# Refining a nanobody against a Chloroflexota NifU domain protein

The target is the NIF system FeS cluster assembly NifU C-terminal domain-containing protein from Chloroflexota.

Target sequence: MGDNPPEFPVQEQMEALIGQLDSYISHYHGGGVEMLSFDGHTVRVRLGGACLGCPLSPVTLHGWVEGTIHQFFPNVVVLEEK

Starting nanobody, numbered sequentially: EVQLVESGGGVVQPGGSLRLSCAASGFDIKYGILSWVRQAPGKGPEWVSWILGLSGPAFYADSVKGRFTISRDNSKNTLYLQMNSLRPEDTALYYCATDVGLDGGFFSSSQGTLVTVSS

Here is the predicted structure of the unmutated complex.
Amino acid sequence: MGDNPPEFPVQEQMEALIGQLDSYISHYHGGGVEMLSFDGHTVRVRLGGACLGCPLSPVTLHGWVEGTIHQFFPNVVVLEEK
Amino acid sequence: EVQLVESGGGVVQPGGSLRLSCAASGFDIKYGILSWVRQAPGKGPEWVSWILGLSGPAFYADSVKGRFTISRDNSKNTLYLQMNSLRPEDTALYYCATDVGLDGGFFSSSQGTLVTVSS
């Protein structure tokens, strides 16, 4: 019986998740989330700052992005590039 | 106000099938991360499956891979779970959840829908 390879590399899973977060933020709050790199252990992101006129705290945005990633990838280290 | 309402649960025999639905209101599921979670009697919650609302892959717990299919219809703002080849260990309260806010929470319905797999 042959084995099937995994259909979805962890890299593509993280890319899709970050794209989803970016879509949510840009639609409802006017900011953004960009994935800069992911090596399977550490994901580096850049958080689009304020939407113009949006009162979102940078700390609140970082916490939400990290918390959401940890829901699906609990052992991934999330680093924000400034 | 975000609301999620589940339906489609019931009693089935092992090997049977059920289709669960989760109607959402108060937000557009296209922008959400959409999940099914189950809680068996006396156990903690277990994530069953999740799907991205925008477009993209569906994900499954190993215990349900190949038997369950998550889907959504964004035009009806509704999430689905097709459950095939049901086993007694799939018996649980099933509820849907979504991550819709910068407050970091998943929302779930207040009740869920009960699935019982028994002879």

All structures and binding effects here are computed predictions, not measurements.

## CDR1 and CDR3 against the target helices

The first design makes the replacement Y31F in the binder's CDR1 and ranks about the same, so the starting sequence remains the incumbent. Phenylalanine keeps the backbone hydrogen bond to target Q20 and the packing against S23, H27 and Y28. Tyrosine's hydrogen bond to target H27 and its contact with Y24 disappear, apparently at little cost.

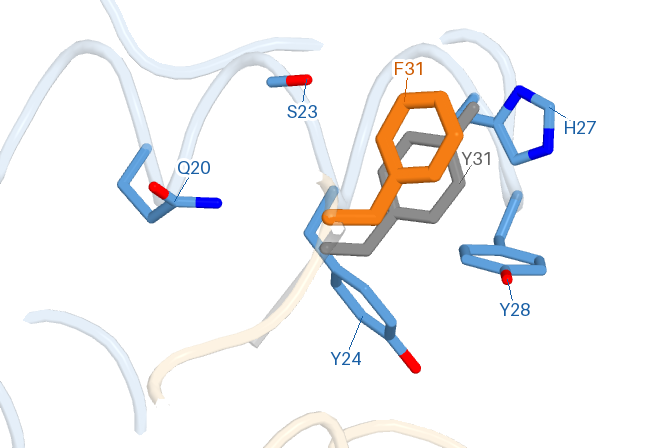
Y31F, with the old side chain gray, the new one orange, and target Q20, S23, Y24, H27 and Y28 blue. Only one of the repeated predictions is pictured each time, with dashes for its possible hydrogen bonds; only those that persist from model to model count as bonds in the text.

Combining Y31M with L102I in CDR3 lowers predicted affinity. The incumbent's L102 rests against target I25, H29, L56 and W64, but the variant cannot be placed reliably. Either losing the ring at 31 or branching nearer the backbone at 102 could be responsible.

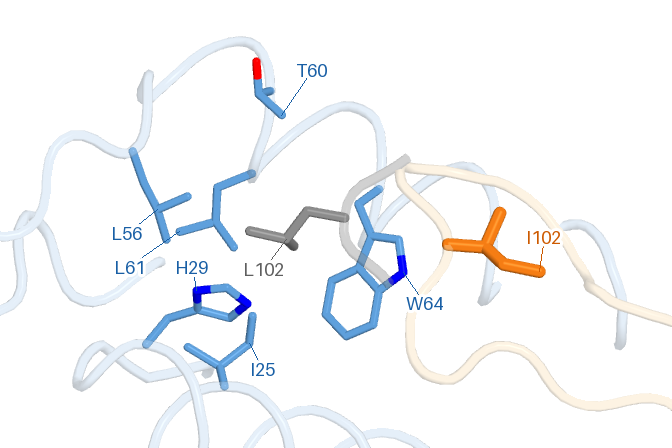
L102I overlaid on the earlier pose, near target I25, H29, L56 and W64.

L102P ranks better and becomes the incumbent. Proline still meets target I25, L56 and W64, and trades H29 for Y24. Elsewhere, binder L54 gains packing against target Q20, and binder F59 against target F72. The compact ring may steady CDR3 while still suiting this largely hydrophobic patch.

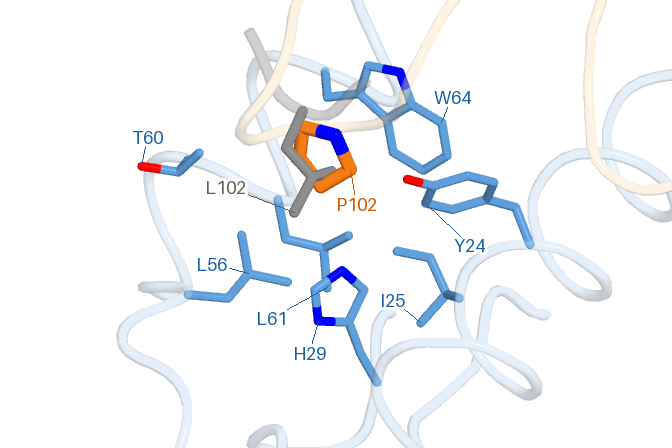
L102P among target Y24, I25, H29, L56 and W64.

## The loops around target Q20

With K30E and Y31F together, predicted affinity is far lower. Both original residues bond to target Q20 through their backbones, and the variant has no dependable pose. Since Y31F alone changes little, suspicion falls on the charge reversal.

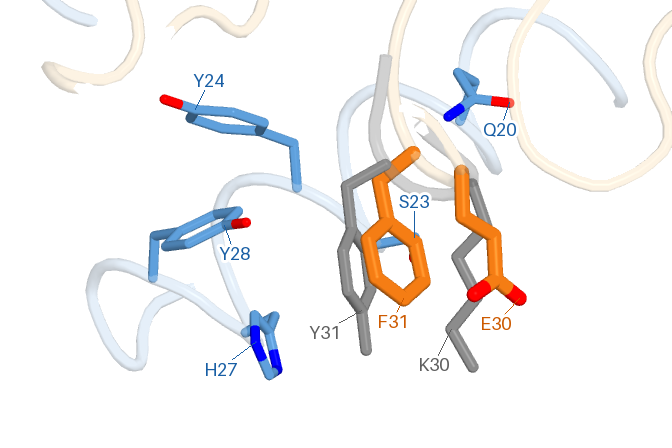
K30E and Y31F overlaid on the earlier pose, with target Q20, S23, Y24, H27 and Y28.

L54K, in CDR2, leaves the ranking essentially unchanged and is not kept. The backbone hydrogen bond to target Q20 survives, while packing shifts from Q20 to S23. This position seems to contribute mainly through its backbone.

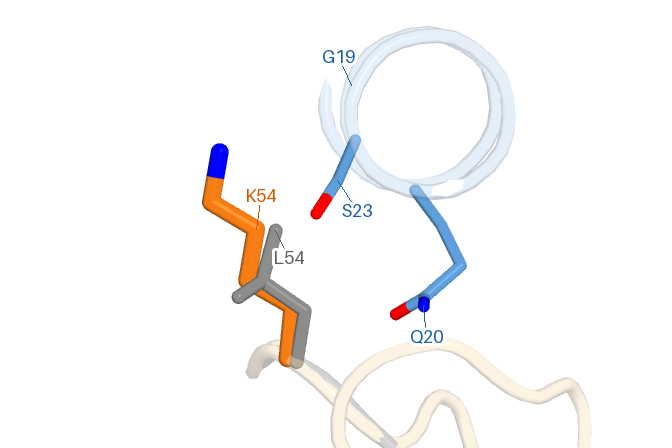
L54K beside target G19, Q20 and S23.

G32P ranks far worse. Glycine's backbone hydrogen bonds to target Q20 in the incumbent, whereas the proline variant yields no trustworthy complex. Proline lacks an amide hydrogen and restricts backbone angles, either of which could disturb CDR1 here.

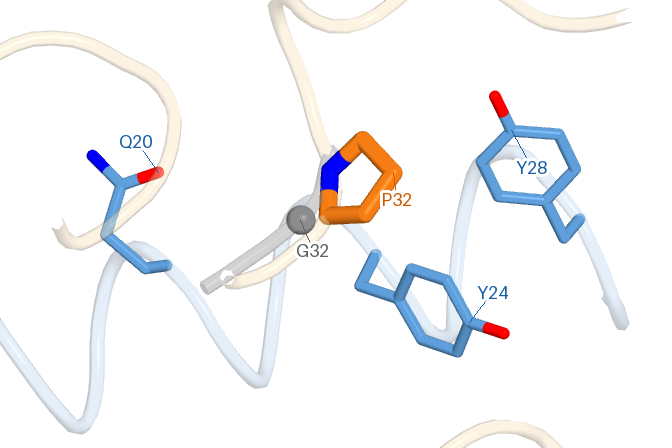
G32P with target Q20, Y24 and Y28.

On its own, K30E gives far lower predicted affinity, so it needs no help from Y31F to do damage. The variant's placement is uncertain, and lysine's only contact is its backbone bond to target Q20, which does not explain the loss. One possibility is that added negative charge is unfavorable near this acidic target.

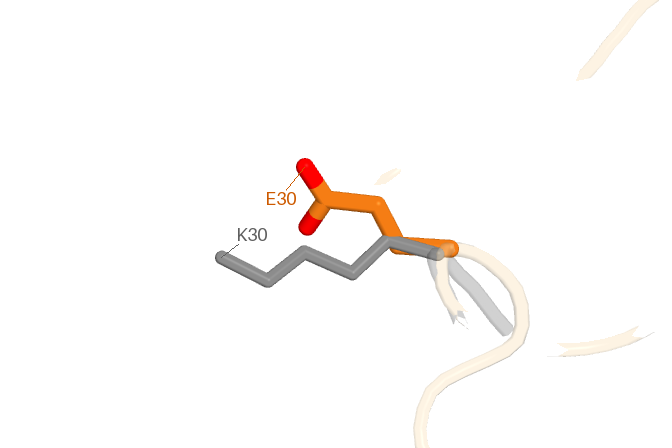
K30E overlaid on the earlier pose, with no target residue close enough to draw.

The design pairing Y31L with G53N ranks worse. Both positions offer backbone hydrogen bonds to target Q20 in the incumbent, and no reliable pose shows what becomes of them. Leucine may cover the helix less well than a ring, or asparagine may crowd a turn suited to glycine.

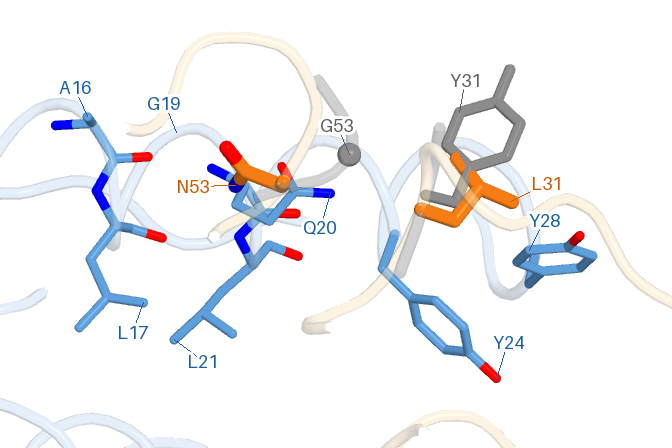
Y31L and G53N overlaid on the earlier pose, near target A16, L17, Q20, Y24 and Y28.

## The helical surface from target A16 to Y28

Predicted affinity is far lower for L52F plus the reversion P102L. The incumbent's L52 lies against target A16, L17 and Q20, and its P102 against target Y24, I25, L56 and W64. The variant's contacts are uncertain. Giving up the favorable proline probably contributes, though this design cannot separate the replacements.

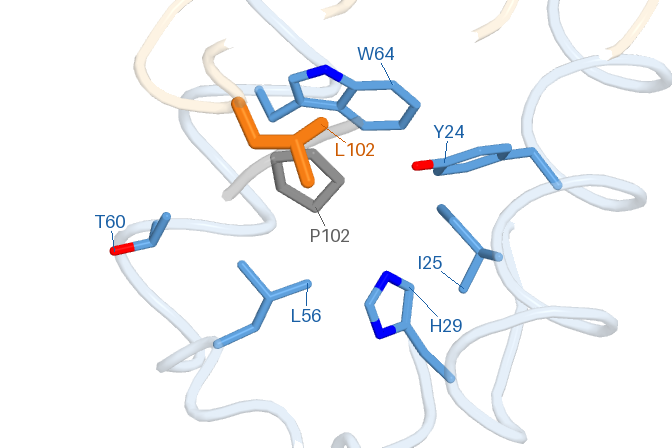
P102L with target Y24, I25, H29, L56 and W64.

Y31F with G32N ranks better, and both enter the incumbent. F31 retains its backbone bond to target Q20 and packing on S23 and H27, but drops the H27 hydrogen bond and the Y24 and Y28 contacts. N32 now leans on target Y24, although glycine's backbone bond to Q20 is absent in this model. Asparagine may fill space that glycine leaves empty. Y31F's earlier neutrality points toward G32N, but that comparison predates P102, and G32N is not tested alone.

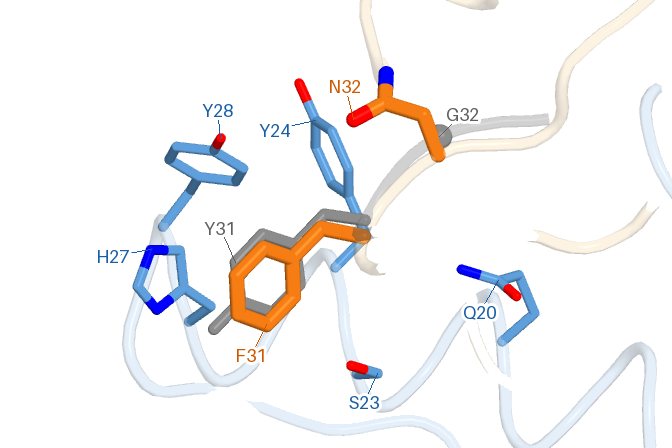
Y31F and G32N facing target Q20, S23, Y24, H27 and Y28.

Introducing K30S and P102R makes predicted affinity far lower. With no credible pose, the fate of binder K30's backbone bond and P102's packing is unknown. Arginine would bring a long, charged side chain to the greasy patch around target I25, L56 and W64, but losing the lysine may also matter.

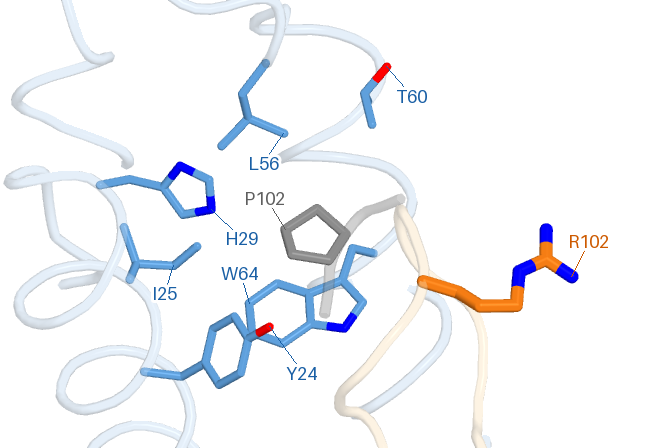
P102R overlaid on the earlier pose, near target Y24, I25, L56 and W64.

P57V in CDR2 and V100L in CDR3 together rank far better, and both are carried forward. V57 keeps proline's contact with target A16 but loses F8, while L100 makes the same backbone hydrogen bond to target Y24 as valine. Binder I33 gains packing against target Q20. These modest changes do not explain so large an improvement. The loops may settle more favorably, but neither replacement can take the credit alone.

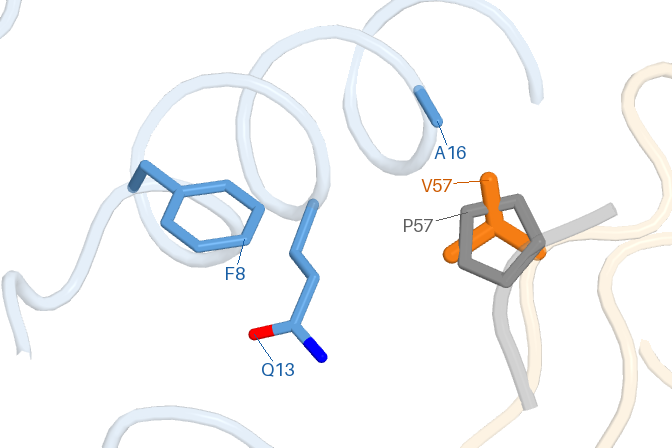
P57V near target F8, Q13 and A16.

For F31W with G53Y, predicted affinity is far lower. W31 adds target Y24 to the incumbent's contacts with S23, H27 and Y28, but loses its backbone bond to Q20. Y53 keeps its own Q20 bond. Binder N32, whose backbone also bonds to target Q20 in the current incumbent, loses that link, and binder L52 stops touching Q20. The extra bulk appears to disrupt the arrangement around this glutamine.

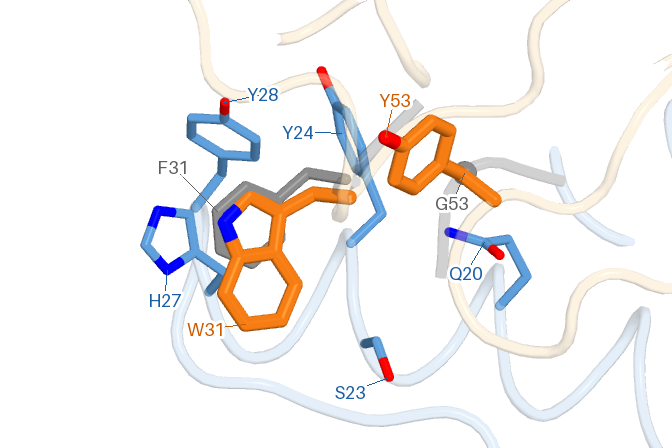
F31W and G53Y with target Q20, S23, Y24, H27 and Y28.

## CDR2 near target A16 and CDR3 near target W64

The combination of V57G and D99P ranks far worse. Glycine gives up valine's contact with target A16. D99 only grazes target W64, and proline makes no lasting contact, while binder N32 loses its backbone bond to target Q20. Lost packing, a reshaped CDR3 or both could account for the result.

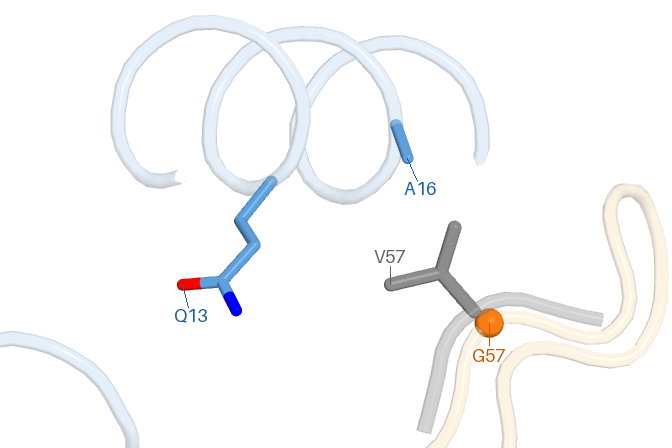
V57G beside target Q13 and A16.

D103G leaves predicted affinity about level, and the incumbent stays. Aspartate only brushes target H29 and L56, and glycine is similarly marginal against target T60, suggesting that this side chain contributes little.

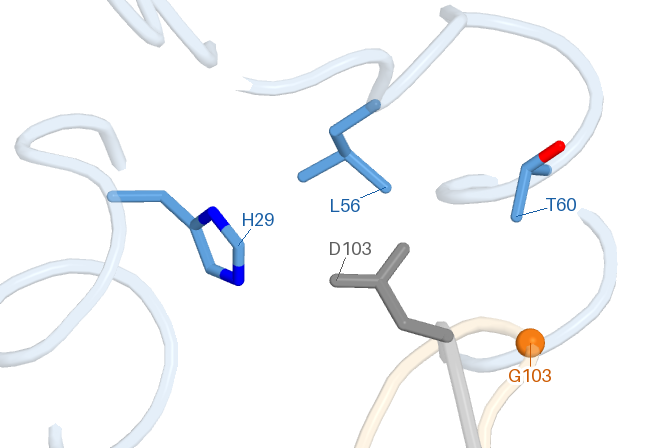
D103G near target H29, L56 and T60.

With S55T and G101L, the design ranks worse. S55 skims target A16 and Q20, whereas T55 packs against A16. G101 has only glancing contact with target Y24 and W64, whereas L101 bonds to Y24 through its backbone. However, binder L100 exchanges its own Y24 hydrogen bond for packing, binder P102 loses target Y24, and binder I33 loses target Q20. The new contacts seem to displace more useful ones.

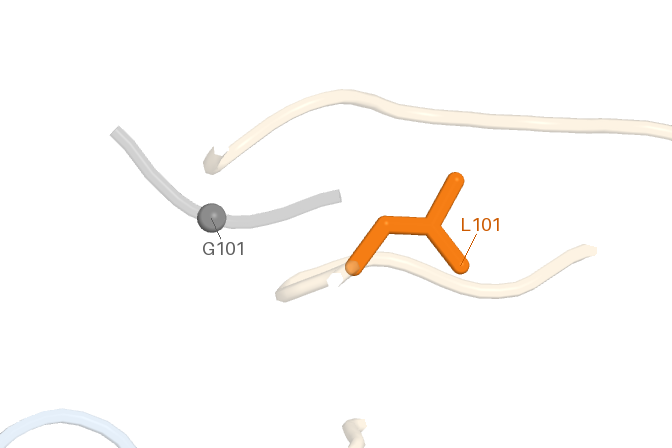
G101L with the old binder overlaid on the new pose and no target residue close enough to draw.

L52F alone ranks about the same and is not adopted. Phenylalanine preserves leucine's contacts with target A16, L17 and Q20 and also reaches F72, while binder F31 picks up target Y24. The site evidently has room for a ring without rewarding it. That points to P102L in the earlier pairing, although the surrounding sequence now differs.

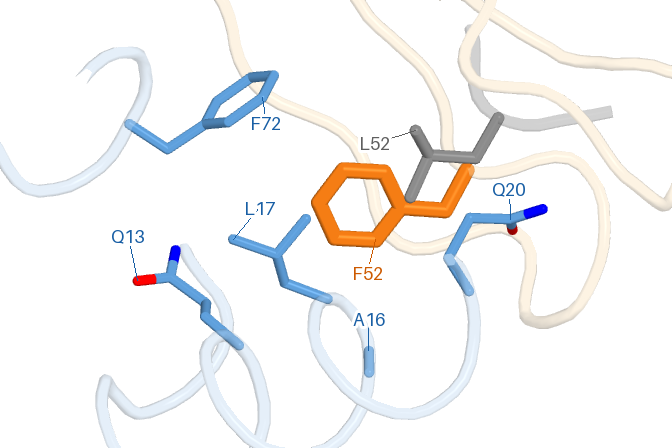
L52F among target Q13, A16, L17, Q20 and F72.

## The whole interface

The best design carries Y31F, G32N, P57V, V100L and L102P. It ranks far better than the start, and its interface is predicted with confidence.

Its sequence: EVQLVESGGGVVQPGGSLRLSCAASGFDIKFNILSWVRQAPGKGPEWVSWILGLSGVAFYADSVKGRFTISRDNSKNTLYLQMNSLRPEDTALYYCATDLGPDGGFFSSSQGTLVTVSS

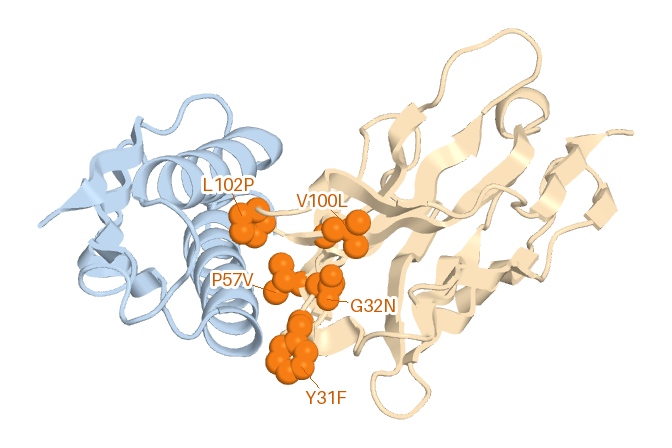
The final complex, with the target pale blue, the binder pale orange and side chains that differ from the start as orange spheres.

The predictions favor a binder that surrounds target Q20 with backbone hydrogen bonds, here from positions 30, 31, 32, 53 and 54, and bonds to target Y24 through the backbone at 100. Hydrophobic packing flanks these bonds: binder I33, W50 and F59 meet target F72, and leucine or phenylalanine at 52 covers target A16 and L17.

For the other binder side chains, they favor keeping lysine at 30, a phenylalanine or tyrosine ring at 31 along target S23, H27 and Y28, and proline at 102 against target Y24, I25, L56 and W64. Asparagine at 32 is favored alongside F31, and valine at 57 together with leucine at 100. Positions 54 and 103 tolerate the replacements tried.

They disfavor glutamate at 30 and proline at 32. On the weaker evidence of paired replacements, they also discourage aliphatic residues or tryptophan at 31, enlarging the glycines at 53 and 101, glycine at 57 with proline at 99, and arginine at 102. Extra packing is not favored when it comes at the expense of the existing backbone bonds to target Q20 and Y24.